# Side-chain changes in a minibinder against a BadM/Rrf2 family regulator

The target was a bacterial transcriptional regulator of the BadM/Rrf2 family.

Target sequence: MKISQKGLYALQAMMMLARHHQEGPIKIREIAVEEVLPEKFLEIILIELKNARLVESTRGARGGYRLRRLPSDIHLSEVIRVIDGPLAPFGDAEHLRELISRDASHRALYKVFLAVRNSASRILESTTLADIANLELPDSKKQSKKQKSDAVSAFPGAAPVPDRIEIPGLARARS

Starting binder sequence: GIPELEARLRELKAEFDAREAAISRYKARVGGDMSGRERRTYVRMLRQAADVFLQIEQVQRELAAARQ

The predicted pose of the binder on its target:
Amino acid sequence: MKISQKGLYALQAMMMLARHHQEGPIKIREIAVEEVLPEKFLEIILIELKNARLVESTRGARGGYRLRRLPSDIHLSEVIRVIDGPLAPFGDAEHLRELISRDASHRALYKVFLAVRNSASRILESTTLADIANLELPDSKKQSKKQKSDAVSAFPGAAPVPDRIEIPGLARARS
Amino acid sequence: GIPELEARLRELKAEFDAREAAISRYKARVGGDMSGRERRTYVRMLRQAADVFLQIEQVQRELAAARQ
């Protein structure tokens, strides 16, 4: 799996658009300010996402960029593939399976790599922009109150925290 | 080393600024209604500037690591 810095910035831009999907198109300058990126860098990312039909643009005074589909319909893997290409950590699965068949001395190692690759793919293919975008907006007020509580208590959060340690969206899907 | 990385960073920042300015001048010259050829040129210029920005980011990470 190859998630470049460019891929990360593309995901950040997409999350910002997801949070504001209901508000209409967002101007590139507003995205650039919010994500702290140069406009010309952000512009090529948005062009690539538009060419892949993940975003759309509208001209004019009320124009800008918006998601072409609902945030709940856009998976992280789609965005990463546009920017970085196929999700293939340690090479593609066919190459790893070839190594497994050919190299008995290291077969167990390559099986681990294949399992890691497949797990990463499953997570990214099942996680939507909605799953990760909405977790940041409603918590600011709760975070302030919880922050004070946690500072007084040196004790880590108990049982409820382990159930929510998994990747966002994945934990929800299991419920 | 750190002095070489700092010099590289200064060079890359100057290059990014020059490319960003060139892109802005080009867009002002050709306008919003670009021909297919003009649009391909504009996209190429954007891609080249984006590559420089990513190199700036990489050198900054290398500097941070070297300074720890």
């Amino acid at each position: 799996m190859k998630i470049s810095q460019k891929g990360l910035y593309a995901l950040q831009a997409m999350m910002m658009l997801a949070r504001h999907h209901q508000e209409g198109p967002i101007k590139i300058r507003e995205i650039a300010v919010e994500e702290v990126l140069p406009e010309k860098f952000l512009e090529i990312i948005l062009i690539e996402l538009k060419n892949a039909r993940l975003v759309e643009s509208t001209r004019g005074a009320r124009g800008g960029y918006r998601l072409r589909r609902l945030p709940s319909d856009i998976h992280l893997s789609e965005v990463i593939r546009v920017i970085d290409g196929p999700l293939a950590p340690f090479g593609d699965a066919e190459h790893l399976r070839e190594l497994i068949s050919r190299d008995a001395s290291h077969r167990a190692l390559y099986k681990v790599f294949l399992a890691v690759r497949n797990s990463a793919s499953r997570i990214l293919e099942s996680t939507t922009l909605a799953d990760i975008a909405n977790l940041e907006l409603p918590d600011s007020k709760k975070q302030s109150k919880k922050q004070k509580s946690d500072a007084v208590s040196a004790f880590p959060g108990a049982a409820p925290v382990p159930d929510r340690i998994e990747i966002p969206g994945l934990a929800r899907a299991r419920s | 080393g750190i002095p070489e990385l700092e010099a590289r960073l200064r060079e890359l920042k100057a290059e990014f600024d020059a490319r960003e300015a060139a892109i802005s001048r080009y867009k002002a010259r050709v306008g919003g209604d670009m021909s297919g050829r003009e649009r391909r040129t504009y996209v190429r210029m954007l891609r080249q500037a984006a590559d420089v920005f990513l190199q700036i980011e990489q050198v900054q990470r290398e500097l941070a690591a070297a300074r720890q």

All structures and binding changes described here were computed predictions, not measurements.

## V43R/F53H/E57Q

Versus the starting sequence, V43R/F53H/E57Q was predicted to bind far more weakly. Binder Phe53 had packed against target Tyr9, Leu37, Pro38 and Phe41, binder Glu57 had hydrogen-bonded to target Tyr9, and binder Val43 had grazed target Ile44 and Ile47. The variant could not be placed reliably. Polar histidine may have suited the hydrophobic patch poorly, but its effect was not isolated.

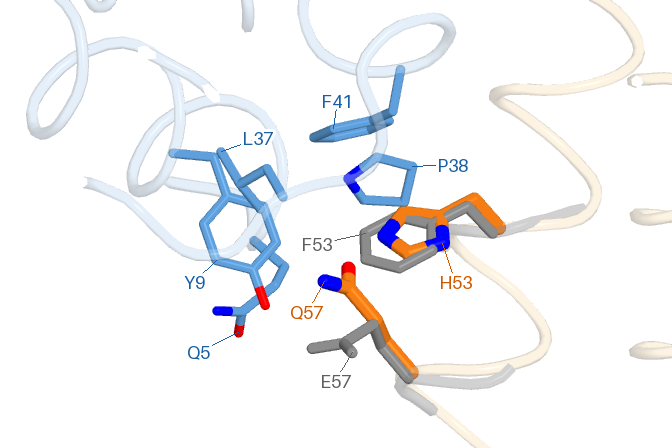
F53H and E57Q on the parent pose, with old side chains gray, new ones orange, and target Tyr9, Leu37, Pro38 and Phe41 blue. Only one of the repeated predictions is pictured each time, with dashes for its possible hydrogen bonds; only those that persist from model to model count as bonds in the text.

## A49F

With A49F, predicted affinity rose sharply. Binder Ala49, on helix 2, had made no consistent contact, whereas phenylalanine reached target Pro38, Lys40 and Phe41, probably filling unused nonpolar space. The pose shifted, adding a hydrogen bond from binder Ser24 to target Lys40 and losing one from binder Arg61 to target Gln5. This variant became the parent sequence.

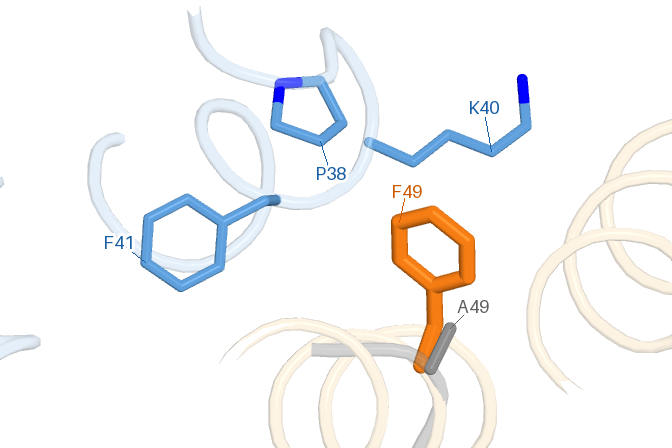
A49F in the new pose, with target Pro38, Lys40 and Phe41.

## L46F

The L46F substitution was roughly neutral for predicted affinity. Binder Leu46 had rested against target Lys40, Glu43 and Ile44, but the phenylalanine was modelled on another surface, at target Leu76, Ile123, Leu124, Thr127 and Ile132. The result therefore did not show that the original site accepted a ring, and leucine was retained.

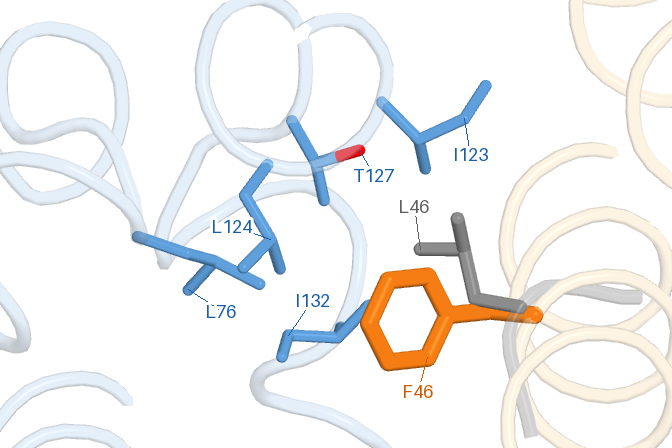
L46F in the new pose, with target Leu76, Ile123, Leu124, Thr127 and Ile132.

## I23E/A50M/L54I

Compared with the parent sequence, the binder carrying I23E/A50M/L54I showed a large loss of predicted affinity. Binder Ile23 had contacted target Lys40, binder Ala50 target Phe41, and binder Leu54 target Gln5, Lys6, Tyr9 and Phe41. No dependable complex emerged. Added charge, bulk or altered branching could each have disturbed this packing.

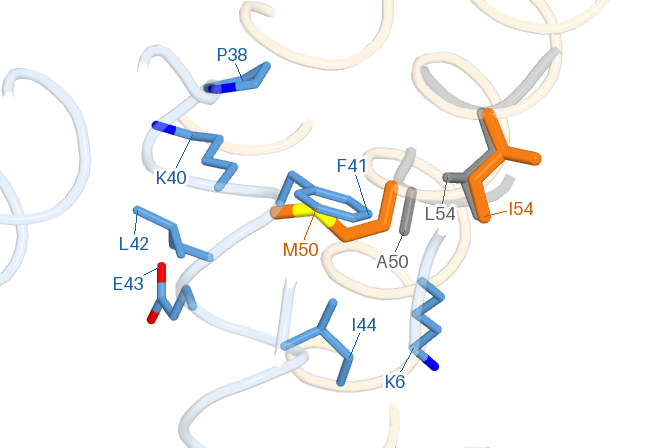
L54I and A50M on the parent pose, near target Lys6, Lys40, Phe41 and Ile44.

## A50I

Against the parent sequence, A50I was predicted to be a much weaker binder. The methyl group of binder Ala50 had sat against target Phe41, and the variant had no well-defined binding mode. A branched side chain probably needed more room than this close approach allowed.

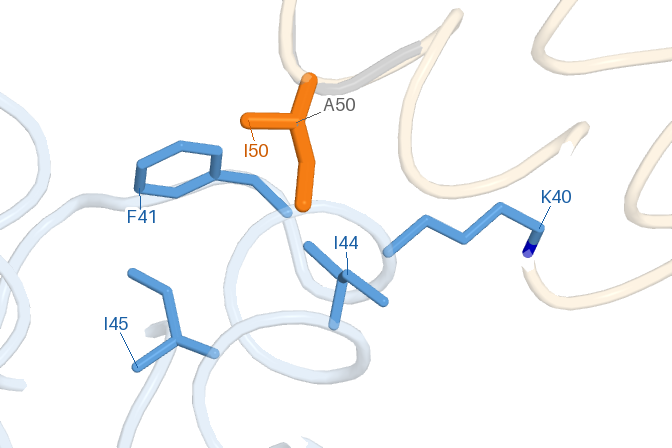
A50I on the parent pose, with target Lys40, Phe41, Ile44 and Ile45.

## I23V

With I23V, modelled affinity fell steeply. Valine on binder helix 1 still lay against target Lys40, as isoleucine had, but the binder adopted a different pose. The extra carbon of isoleucine may have helped seat the helix, although the contacts did not explain so large a loss.

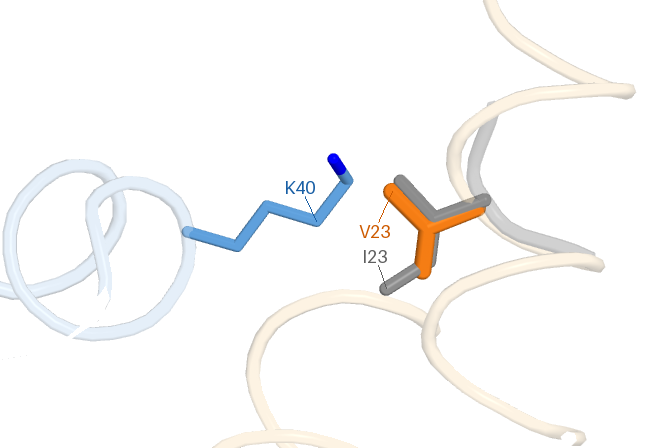
I23V in the new pose, with target Lys40.

## E20D/F49W/E57K

The E20D/F49W/E57K changes greatly reduced predicted affinity. Binder Glu20 had leaned on target Lys40, binder Phe49 had covered target Pro38, Lys40 and Phe41, and binder Glu57 had hydrogen-bonded to target Tyr9. The variant's placement was uncertain. Tryptophan may have been too large, or lysine a poor partner for the tyrosine, but neither was tested alone.

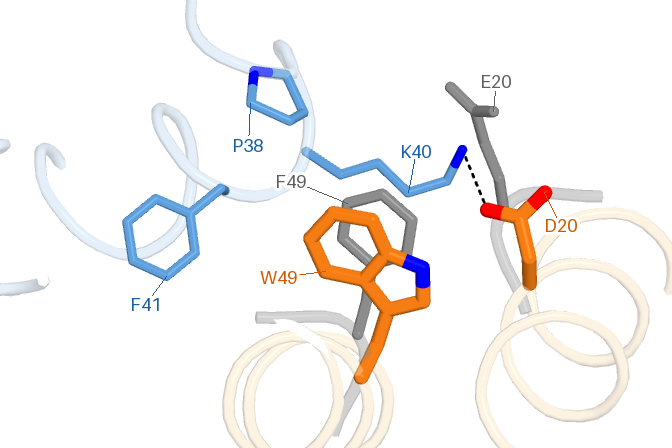
F49W and E20D, with target Pro38, Lys40 and Phe41.

## A50Y

Relative to the parent sequence, the A50Y binder showed a large drop in computed affinity. Replacing the alanine that faced target Phe41 again left no reliable pose. Although tyrosine can stack with phenylalanine, it fared like isoleucine, suggesting that space was the constraint at binder position 50.

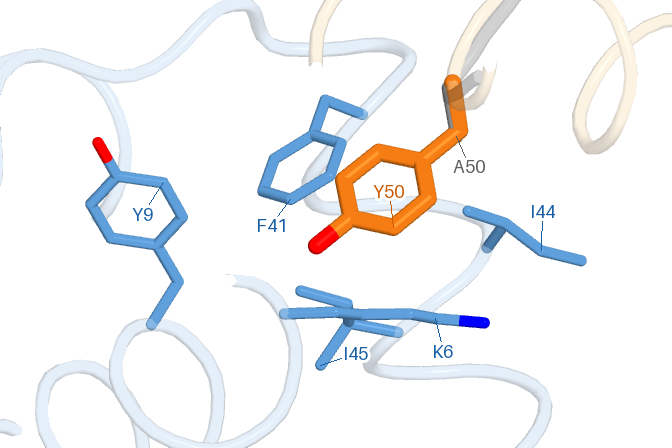
A50Y on the parent pose, with target Lys6, Tyr9, Phe41, Ile44 and Ile45.

## G32D

Versus the parent sequence, G32D was predicted to be the stronger binder. Gly32, in the binder's loop, had no persistent target contact, while aspartate just reached target Arg59. So light a contact pointed to charge attraction or an altered loop shape more than to packing. The change joined A49F in the parent sequence.

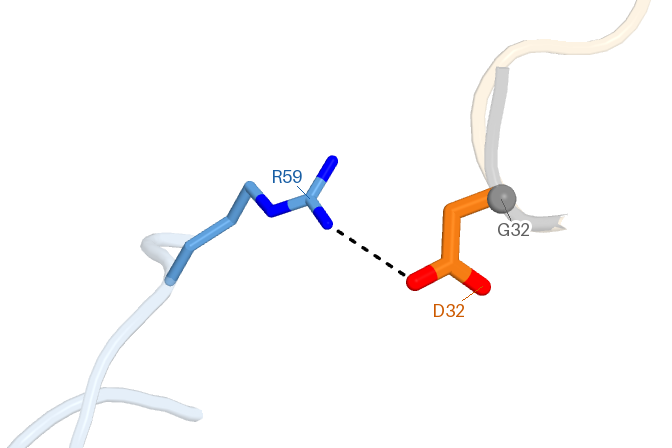
G32D in the new pose, with target Arg59.

## R47D

With R47D, expected affinity decreased. Binder Arg47 had lain across target Ile44 and formed a salt bridge with target Glu48. Aspartate lost both interactions and put a negative charge near that glutamate, probably turning attraction into repulsion.

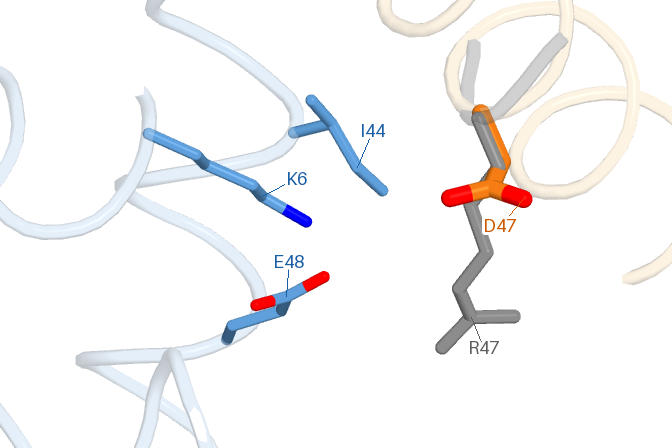
R47D, with target Lys6, Ile44 and Glu48.

## Q60E

The Q60E substitution left predicted affinity about the same and was not kept. Neither glutamine nor glutamate at binder position 60 touched the target consistently, so the added charge apparently had no partner.

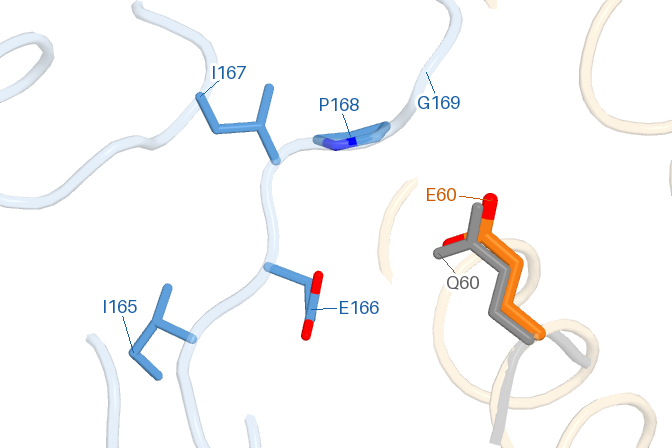
Q60E, with the target segment from Ile165 to Gly169.

## S24Q

Compared with the parent sequence, the binder carrying S24Q showed a large loss of modelled affinity. Binder Ser24 had hydrogen-bonded to target Lys40, whereas glutamine only brushed that lysine in a shifted pose. The longer side chain probably could not place its polar group where the serine hydroxyl had been.

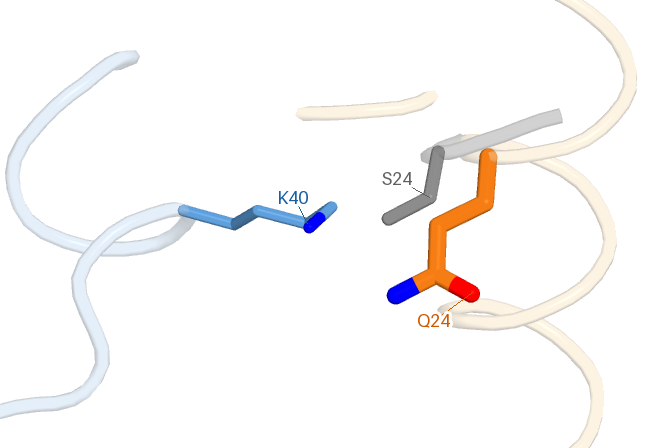
S24Q, with target Lys40.

## K13E/E20D/E57Q

Against the parent sequence, K13E/E20D/E57Q was predicted to bind more strongly, and all three changes were carried forward. Binder Asp20 kept the packing against target Lys40 and added a salt bridge to it. Binder Glu13 lightly touched target Pro168, where lysine had made no lasting contact. Binder Gln57 preserved the hydrogen bond to target Tyr9 but not the packing.

The salt bridge was a plausible source of the gain, though no change was isolated. E20D and E57Q had each appeared in a variant predicted to be far weaker, suggesting that those losses arose from the accompanying changes or the different background.

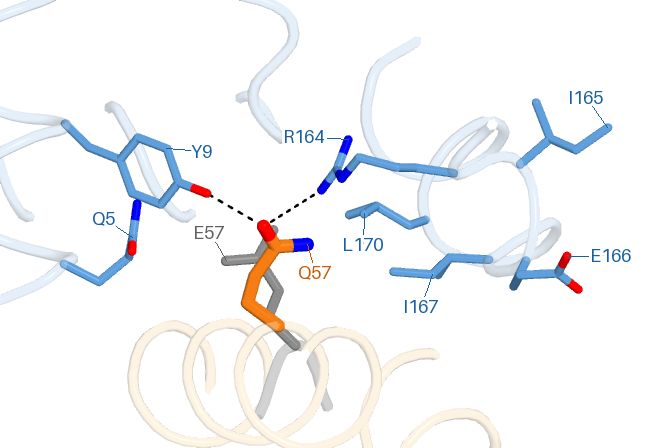
E57Q, with target residues including Gln5, Tyr9, Ile167 and Leu170.

## Q60R

With Q60R, predicted affinity stayed about level. In the updated parent sequence, binder Gln60 had skimmed target Glu166 and Ile167. The pose shifted, and arginine formed no stable contact despite the nearby glutamate. Glutamine was retained at this apparently peripheral position.

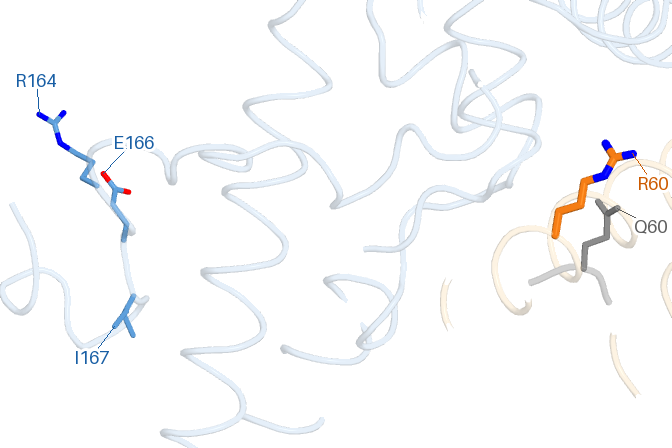
Q60R, with target Arg164, Glu166 and Ile167.

## L46M

The L46M substitution sharply reduced computed affinity. Binder Leu46 had fitted against target Lys40, Glu43 and Ile44, and the variant yielded no trustworthy pose. Since methionine is also hydrophobic, and the phenylalanine variant had moved elsewhere, this site probably depended on the shape of leucine.

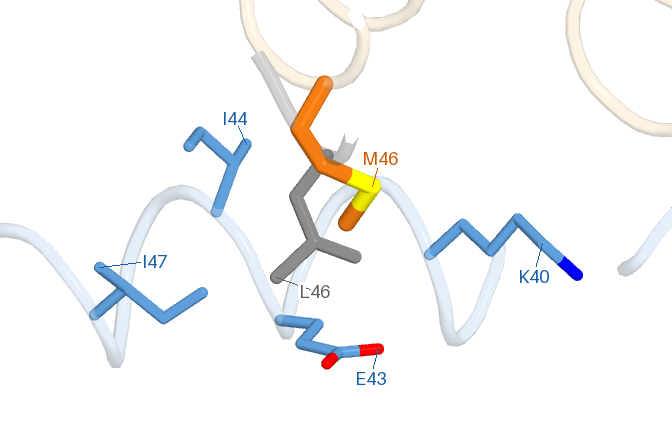
L46M, with target Lys40, Glu43, Ile44 and Ile47.

## K13E/E20D/G32D/A49F/E57Q

The best design combined these five changes. It was predicted to bind far more strongly than the starting sequence, with a confidently modelled interface.

Final binder sequence: GIPELEARLRELEAEFDARDAAISRYKARVGDDMSGRERRTYVRMLRQFADVFLQIQQVQRELAAARQ

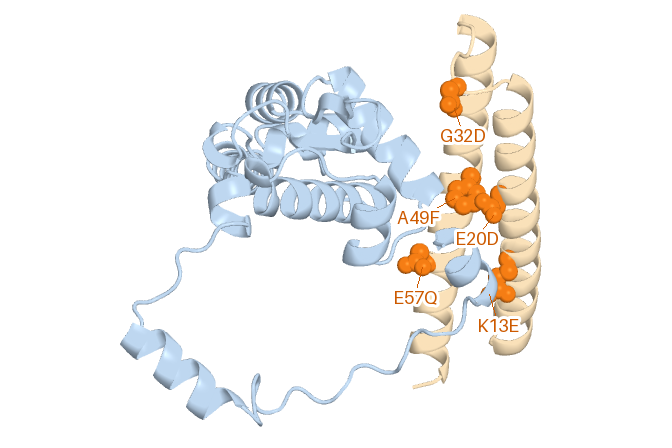
The final complex, with the target pale blue, the binder pale orange and the changed side chains as orange spheres.

## What the predictions favored

The predictions favored a hydrophobic face on binder helix 2, centered on target Phe41: aromatic Phe49 and Phe53, leucines at 46 and 54, and a small Ala50. Around it, binder Tyr42, Gln57 and Arg61 hydrogen-bonded to target Glu43, Tyr9 and Gln5, respectively, while positively charged binder Arg47 paired with target Glu48.

On binder helix 1, acidic Asp20, nonpolar Ile23 and short, polar Ser24 surrounded target Lys40, and binder Phe16 met target Pro38 and Ala173. An acidic loop was favored near target Arg59, whose salt bridge in the final model came from binder Asp33, beside the introduced Asp32.

The predictions argued against enlarging binder position 50, lengthening Ser24, shortening Ile23, making position 47 acidic or replacing Leu46 with methionine. Neither charge offered an advantage at binder position 60.